# Fitting a minibinder to an iron-containing redox enzyme family protein

This site on an iron-containing redox enzyme family protein from Burkholderiaceae poses a mixed chemical problem. Its helices and loops set hydrophobic side chains beside charged ones, so a partner must cover the former without leaving the latter buried and unpaired.

Target: MTNSEQLMQVLRTYVTQYPQTDMAQPAVFAGYLAFIHDVIIASEHILEAASERSSGELQRFFSEHLEEEHGHAEWLEEDLASAGIDLAARLVVTEAVAMAGSQYYLIRHIDPAAVLGYMAVLECFPMSKEQVEKLEEIHGQKLCRTLRYHATHDVQHGADVLKMIDALPSEQLGIVIQNAVQTALYFISAASKFAQRGDEKLATLSLH

Starting binder, 78 residues: MIFFGFYFSEEYIIRLLKAAGLDLPEDEIRELLRRLRDKFPGPVYDEDGEFHFDFASAEEYFDAWLLVMRFIRDRRRR

The predicted pose of the binder on its target:
Amino acid sequence: MTNSEQLMQVLRTYVTQYPQTDMAQPAVFAGYLAFIHDVIIASEHILEAASERSSGELQRFFSEHLEEEHGHAEWLEEDLASAGIDLAARLVVTEAVAMAGSQYYLIRHIDPAAVLGYMAVLECFPMSKEQVEKLEEIHGQKLCRTLRYHATHDVQHGADVLKMIDALPSEQLGIVIQNAVQTALYFISAASKFAQRGDEKLATLSLH
Amino acid sequence: MIFFGFYFSEEYIIRLLKAAGLDLPEDEIRELLRRLRDKFPGPVYDEDGEFHFDFASAEEYFDAWLLVMRFIRDRRRR
């Protein structure tokens, strides 16, 4: 089996058990967007740190991906503001903090290649254009602008991450898989709480 | 779901094949996707040259993903 086959077989166990969330509900969708915002912010910092601790093709991969993600958090902030939601008035999502903190430990003290496992979870299962279109019908095009961009421009990112994982020496695969599992578990935890987080410190979404 | 689209697109499959050293024409990619649809029925979208096929479940997505990996291995052994 290739490295990516081994990773995907392990991720299958967790991905198929993710809780279903009803993104049609405004509180759930607001909680989701808040989580994604905090993940994007953290990812920019994580990719920068991983690039600084890597060399060669891996360093270039992290650096190039960072350039592609730059500015997207600000887009999402503007999207949420269009619905009366001020992210600055709320606490960061706990799971995004935990995800970021675990990556810094891995980058500094274990192996920056482990970040590829984090990226596999983030990139291998994007929303389709049609999924975003359904959300636009419910929540409006302005609120979904950043999701729409990713659904139309990032489709190949999962394959690029898997290619990098396949190029790794076999001794590095274990920490990559361990980090992918850890990342998937944080996503499960965040997803189970979207309604709660969407209600806590965010304005009610306007559905018109 | 926020993170979980379970679909194959032409672009994704082209990228997987290229990563494995296979550079197939787009019409062969579309035929591969149509054959997978016959095995795993689900919605098909073909707009503005962007063909993709949704899976009914994450389990079927992973089954199909492994079939693509077998296809790659078989082509590379030739």
């Amino acid at each position: 089996m290739t490295n990516s086959e081994q990773l995907m077989q392990v991720l299958r166990t967790y991905v198929t058990q993710y809780p279903q969330t009803d993104m049609a509900q405004p509180a759930v969708f607001a909680g989701y967007l808040a989580f994604i915002h905090d993940v994007i912010i953290a990812s920019e910092h994580i990719l920068e740190a991983a690039s600084e601790r890597s060399s060669g093709e891996l360093q270039r991969f992290f650096s190039e991906h960072l350039e592609e993600e730059h500015g997207h958090a600000e887009w999402l902030e503007e999207d949420l503001a269009s619905a009366g939601i001020d992210l600055a008035a709320r606490l960061v999502v706990t799971e995004a903090v935990a995800m970021a903190g675990s990556q810094y430990y891995l980058i500094r003290h274990i192996d920056p290649a482990a970040v590829l496992g984090y990226m596999a979870v983030l990139e291998c299962f994007p929303m389709s254009k049609e999924q975003v279109e359904k959300l636009e019908e419910i929540h409006g095009q302005k609120l979904c602008r950043t999701l729409r961009y990713h659904a139309t421009h990032d489709v190949q990112h999962g394959a690029d991450v898997l290619k990098m994982i396949d190029a790794l020496p076999s001794e590095q695969l274990g920490i990559v898989i361990q980090n992918a599992v850890q990342t998937a578990l944080y996503f499960i935890s965040a997803a189970s709480k979207f309604a709660q987080r969407g209600d806590e410190k965010l304005a009610t979404l306007s559905l018109h | 779901m926020i993170f979980f689209g379970f679909y194959f697109s032409e672009e994704y499959i082209i990228r997987l094949l290229k990563a494995a050293g296979l550079d197939l024409p787009e019409d062969e990619i579309r035929e591969l996707l149509r054959r997978l649809r016959d095995k795993f029925p689900g919605p098909v979208y073909d707009e503005d040259g962007e063909f993709h096929f949704d899976f009914a479940s994450a389990e079927e997505y992973f089954d199909a993903w492994l079939l693509v990996m077998r296809f790659i291995r078989d082509r590379r052994r030739r």

All structures and binding effects described here are computed, not measured. Each step applies its swaps to the best binder so far, called the reference.

## Step 1: A19G/F62G/D63Q

In binder helix 1, A19 touches target K163. In helix 3, F62 lies against target M8, R12, V15, T16 and F125, while D63 pairs with R12. The calculation strongly disfavors the swaps. No reliable binding arrangement emerges; plausibly, losing the ring leaves a cavity and the glycines loosen both helices.

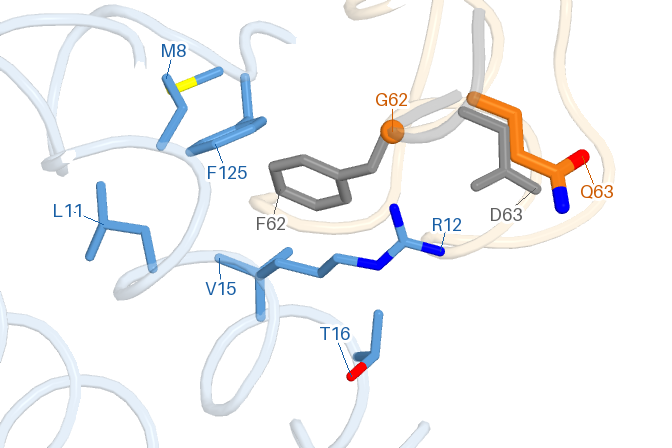
F62G/D63Q overlaid on the earlier pose near target M8, R12 and F125, with old side chains gray, new ones orange and target residues blue. Only one of the repeated predictions is pictured each time, with dashes for its possible hydrogen bonds; only those that persist from model to model count as bonds in the text.

## Step 2: I2A/A19L/D63S

I2, in the binder's N-terminal loop, grazes target Y32; A19 meets target K163, and D63 pairs with target R12. The modelled interface deteriorates sharply. A2 reaches target P126, L19 adds A159, and S63 hydrogen-bonds to R12. The lost charge pairing may outweigh these contacts.

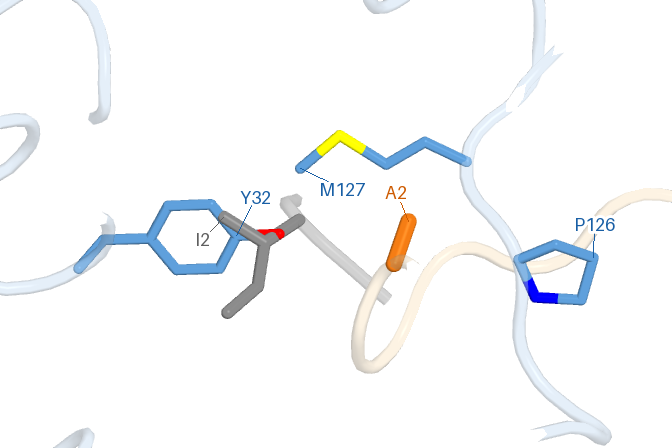
I2A near target Y32, P126 and M127, with the old binder overlaid on the new pose.

## Step 3: F3V/R73M

Loop residue F3 contacts target Y18 and F187, and R73 in helix 3 forms a salt bridge with target E5. Predicted binding weakens. V3 touches only target Y32 and M73 makes no lasting contact. Since binder R70 takes over the bridge, valine's short reach is a plausible cause.

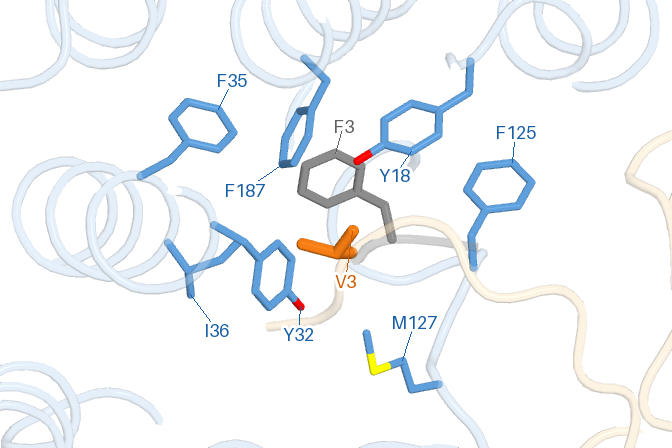
F3V among target Y18, Y32 and F187.

## Step 4: R15A/W65F

R15 in helix 1 touches target Q156 and A159 and pairs with D160; W65 in helix 3 covers target E5, M8 and L162. This pair is disfavored by the calculation. A15 keeps only Q156, and F65 gives up E5. Either loss could contribute.

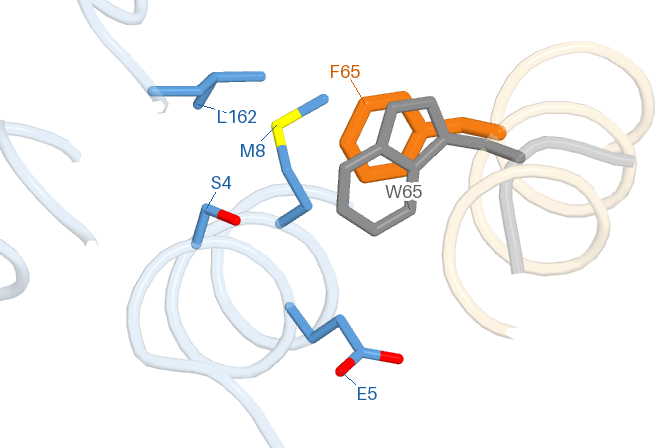
W65F beside target E5, M8 and L162.

## Step 5: F6L/H52F/L66S

Loop residue F6 rests on target V15 and F125, H52 in strand 3 hydrogen-bonds to target E130, and L66 in helix 3 skims target Q9 and R12. The variant is predicted to bind far more weakly. L6 and S66 disengage, while F52 touches E130 without bonding. Both lost burial and lost polarity may matter.

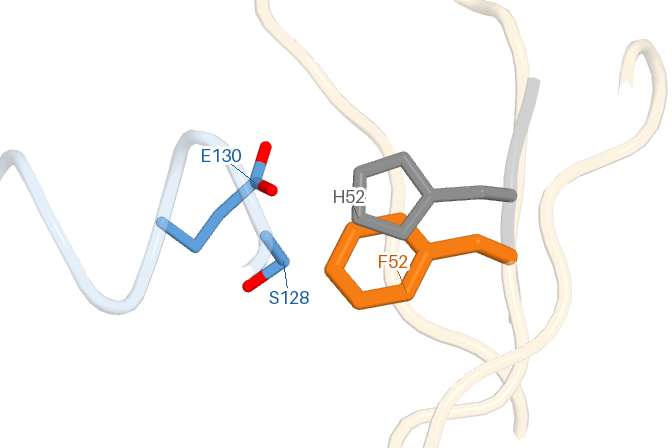
H52F beside target S128 and E130.

## Step 6: Y7N/W65F/L66F

Y7 in strand 1 contacts target P126 and S128, W65 covers target E5, M8 and L162, and L66 brushes target Q9 and R12. The modelled interface improves, and this becomes the reference. N7 adds a backbone hydrogen bond to P126, F65 keeps M8 and L162, and F66 settles against M8 and Q9. Backbone pairing and broader aromatic cover probably help, though no swap is isolated.

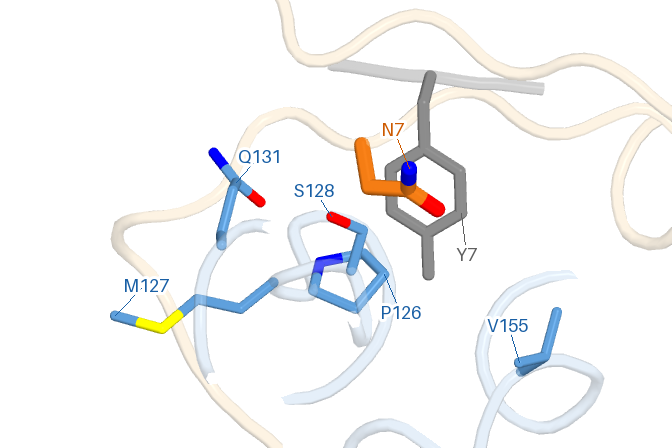
Y7N alongside target P126, M127 and S128.

## Step 7: F4M/R15A/H52N

Loop residue F4 here touches a patch including target Y18, Y32 and F194. R15 pairs with target D160, and H52 bonds to target E130. Predicted binding is essentially unchanged. M4 retains only Y18, A15 loses the bridge, and N52 preserves the hydrogen bond. The lost contacts appear dispensable here.

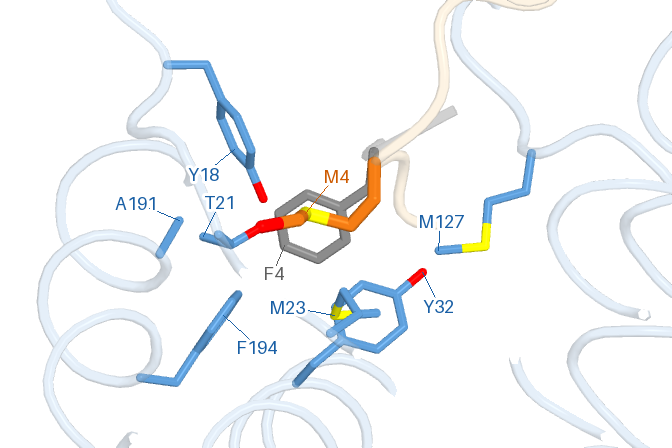
F4M near target Y18, Y32 and F194.

## Step 8: F3M/E59Y/F65L

F3 contacts target V15, Y18, V121, F125 and F187; E59 in helix 3 pairs with target R12 and touches T16; F65 meets target M8 and L162. The calculation shows no clear preference. M3 shifts to target Y32, I36 and M127, Y59 keeps only T16, and L65 only M8. Binder F4 takes over several of F3's contacts, perhaps compensating.

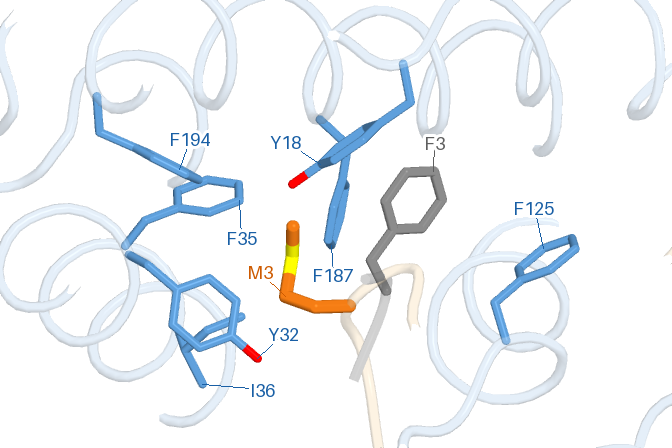
F3M among target Y18, Y32, I36 and F187.

## Step 9: V44Y/E59D

V44 in strand 2 touches target E130, while E59 engages target R12 and T16. The variant is predicted to bind more tightly and becomes the reference. Y44 hydrogen-bonds to target S128 and E130; D59 keeps the R12 bridge and adds a backbone hydrogen bond. Binder M1 also gains bonds to target H150 and D154. These polar links likely share the credit.

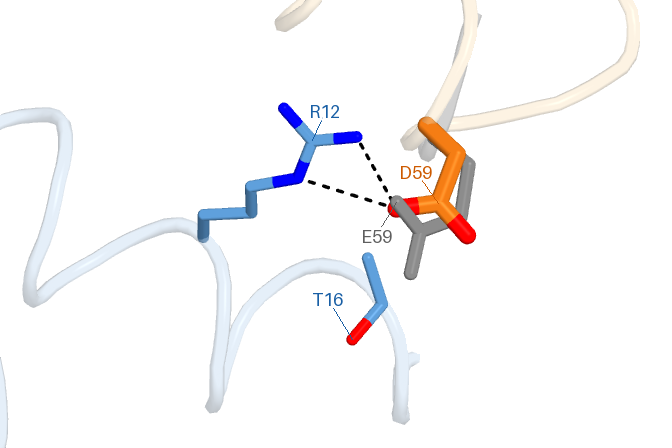
E59D beside target R12 and T16.

## Step 10: M1I/Y44H/Y61F

M1 lies against target I40 and L122, Y44 bonds to target S128 and E130, and Y61 in helix 3 bonds to the backbone of target C124. The modelled interface deteriorates. I1 preserves the terminal contacts, but H44 disengages and F61 only touches target F125, suggesting that one or both tyrosine hydroxyls matter.

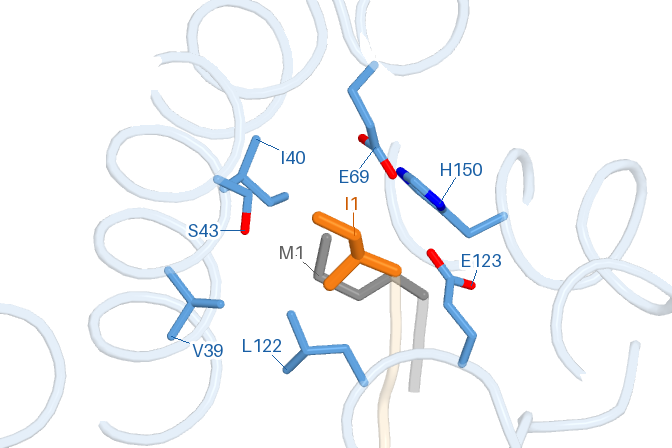
M1I near target I40, E69, L122 and H150.

## Step 11: R15A/S57E

R15 pairs with target D160, whereas loop residue S57 has no stable partner. The calculation disfavors the combination. A15 only skims target Q156 and A159, E57 stays unengaged, and binder G5 and F6 each lose a backbone bond. New polar contacts from binder D54 apparently fail to compensate.

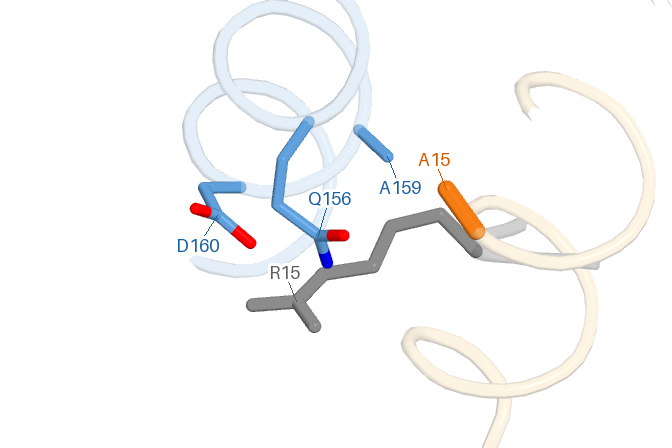
R15A opposite target Q156, A159 and D160.

## Step 12: F62M/F65W/F66V

All three phenylalanines touch target M8, with F62 also reaching L11, R12, V15 and F125. Weaker binding is predicted. M62 keeps only M8 and R12, V66 loses contact, and W65 adds target E5. Thinner hydrophobic cover is the likely cost.

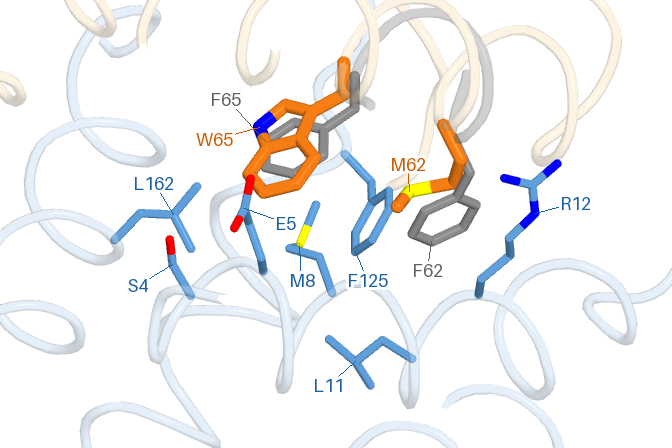
F62M/F65W against target M8, R12, F125 and L162.

## Step 13: N7A/D59E/F66L

N7 bonds to target P126, D59 pairs with target R12, and F66 covers target E5, M8 and Q9. These swaps are disfavored by the calculation. A7 preserves its backbone bond, E59 keeps the bridge but loses its backbone bond, and L66 scarcely reaches the surface. Binder Y44 also detaches, so the penalty may be distributed.

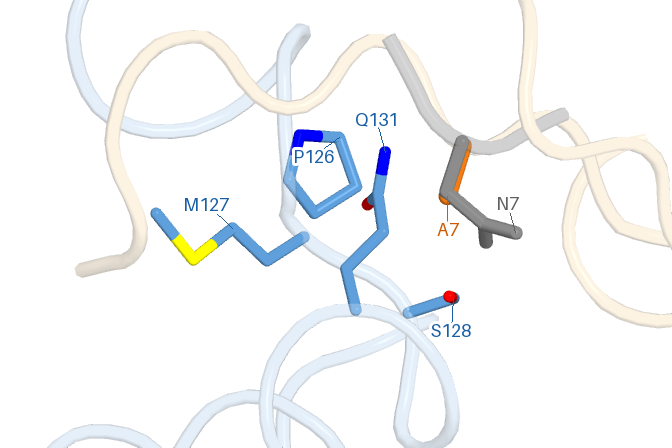
N7A alongside target P126, M127 and S128.

## Step 14: I2S/F4L/R15A

I2 touches target P126, F4 contacts target V15, Y18, F125 and F187, and R15 pairs with target D160. The modelled interface holds about level. S2 makes glancing contacts and A15 loses the bridge. L4 keeps its backbone bond to F125 and meets target Y18, Y32 and F194, apparently an adequate substitute.

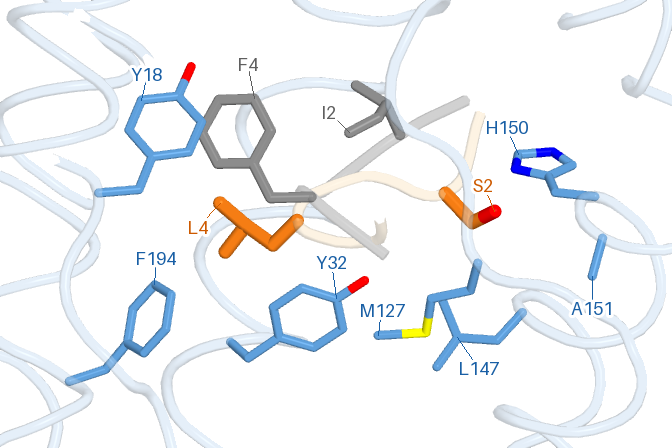
I2S/F4L near target Y18, Y32, H150 and F194.

## Step 15: M1S/F3L/G5W

M1 holds target I40, L122, H150 and D154; F3 contacts target Y32, I36, V39 and F187; G5's backbone bonds to target F125 and Q131. Predicted binding falls steeply. S1 nearly disengages, although L3 and W5 find new partners, including target Y18 and M127 respectively. Binder F4, F6 and N7 lose backbone bonds, suggesting a displaced loop.

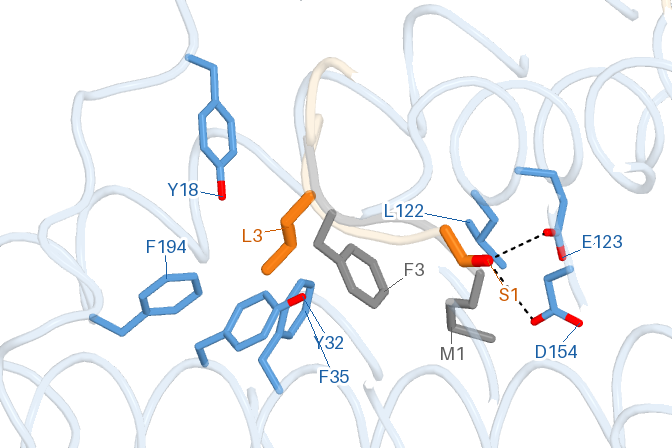
M1S/F3L near target Y18, Y32, L122 and D154.

## Step 16: F4M/E11R

F4 sits among target V15, Y18, F125 and F187, and E11 in helix 1 touches target V155. The calculation finds little difference. M4 retains Y18 and F125, and R11 still meets V155, a contact that seems indifferent to charge.

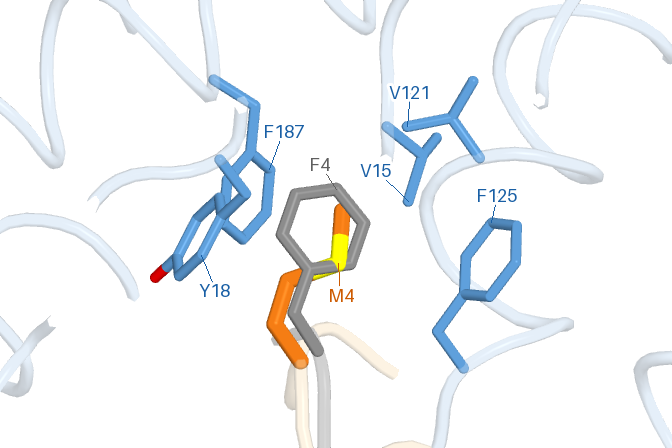
F4M among target V15, Y18, F125 and F187.

## Step 17: I2W/G5K/E47I

I2 touches target P126, G5 bonds to target F125 and Q131, and loop residue E47 grazes target E130. The modelled interface deteriorates greatly. W2 adds target L122, F125 and H150, K5 leans on M127 and Q131, and I47 is unengaged. Binder M1 and F6 each lose a backbone bond, possibly through crowding.

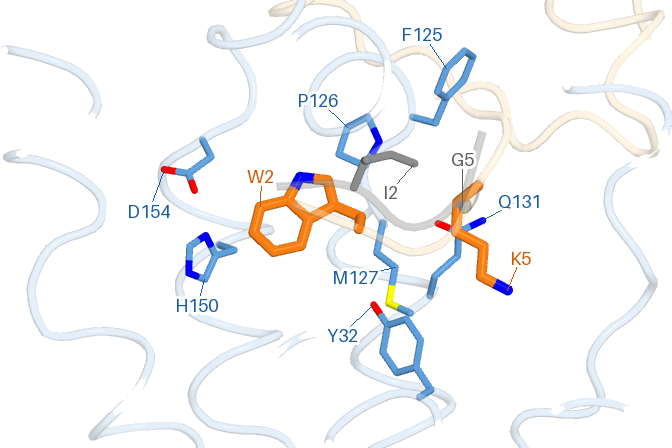
I2W/G5K around target F125, P126, Q131 and H150.

## Step 18: I2S/F4M

I2 rests on target P126, and F4 on target V15, Y18, F125 and F187. Predicted binding stays much the same. S2 only brushes the surface, while M4 keeps Y18, F125 and its backbone bond. Neither original side chain seems essential.

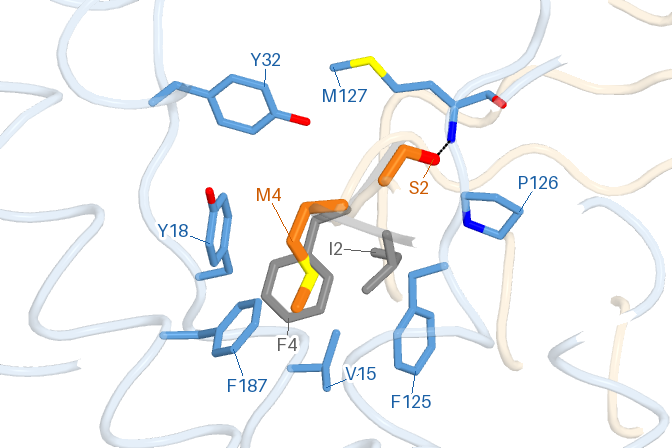
I2S/F4M near target Y18, F125 and P126.

## The resulting binder: Y7N/V44Y/E59D/W65F/L66F

The best design is the step 9 reference, which also carries the step 6 swaps. It is predicted to bind far more tightly than the start, with a confidently modelled interface.

Final binder: MIFFGFNFSEEYIIRLLKAAGLDLPEDEIRELLRRLRDKFPGPYYDEDGEFHFDFASADEYFDAFFLVMRFIRDRRRR

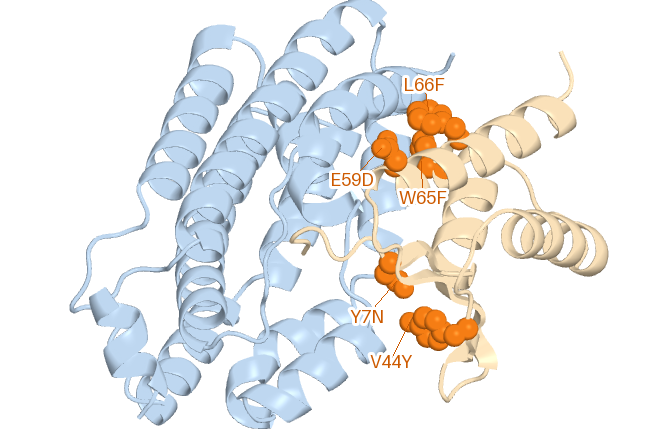
The final complex, with the target pale blue, the binder pale orange and side chains changed from the start as orange spheres.

## What this target wants

The predictions favor an N-terminal loop whose backbone pairs with target F125 and P126. Sizeable hydrophobic side chains suit binder positions 1, 3 and 6, and glycine suits position 5. Position 4 accepts phenylalanine, methionine or leucine, and position 2 tolerates serine.

Along helix 3, they favor phenylalanines at 62, 65 and 66 around target M8, with aspartates at 59 and 63 facing target R12. Tyrosines at 44 and 61 supply hydrogen bonds. Evidence for the salt bridge from binder R15 is mixed.

Because swaps come in groups, these assignments are inferences. The changes to avoid are those found in disfavored variants: bulk at binder position 5, smaller side chains at 62 or 66, neutral replacements at 63, and loss of the tyrosine hydroxyls.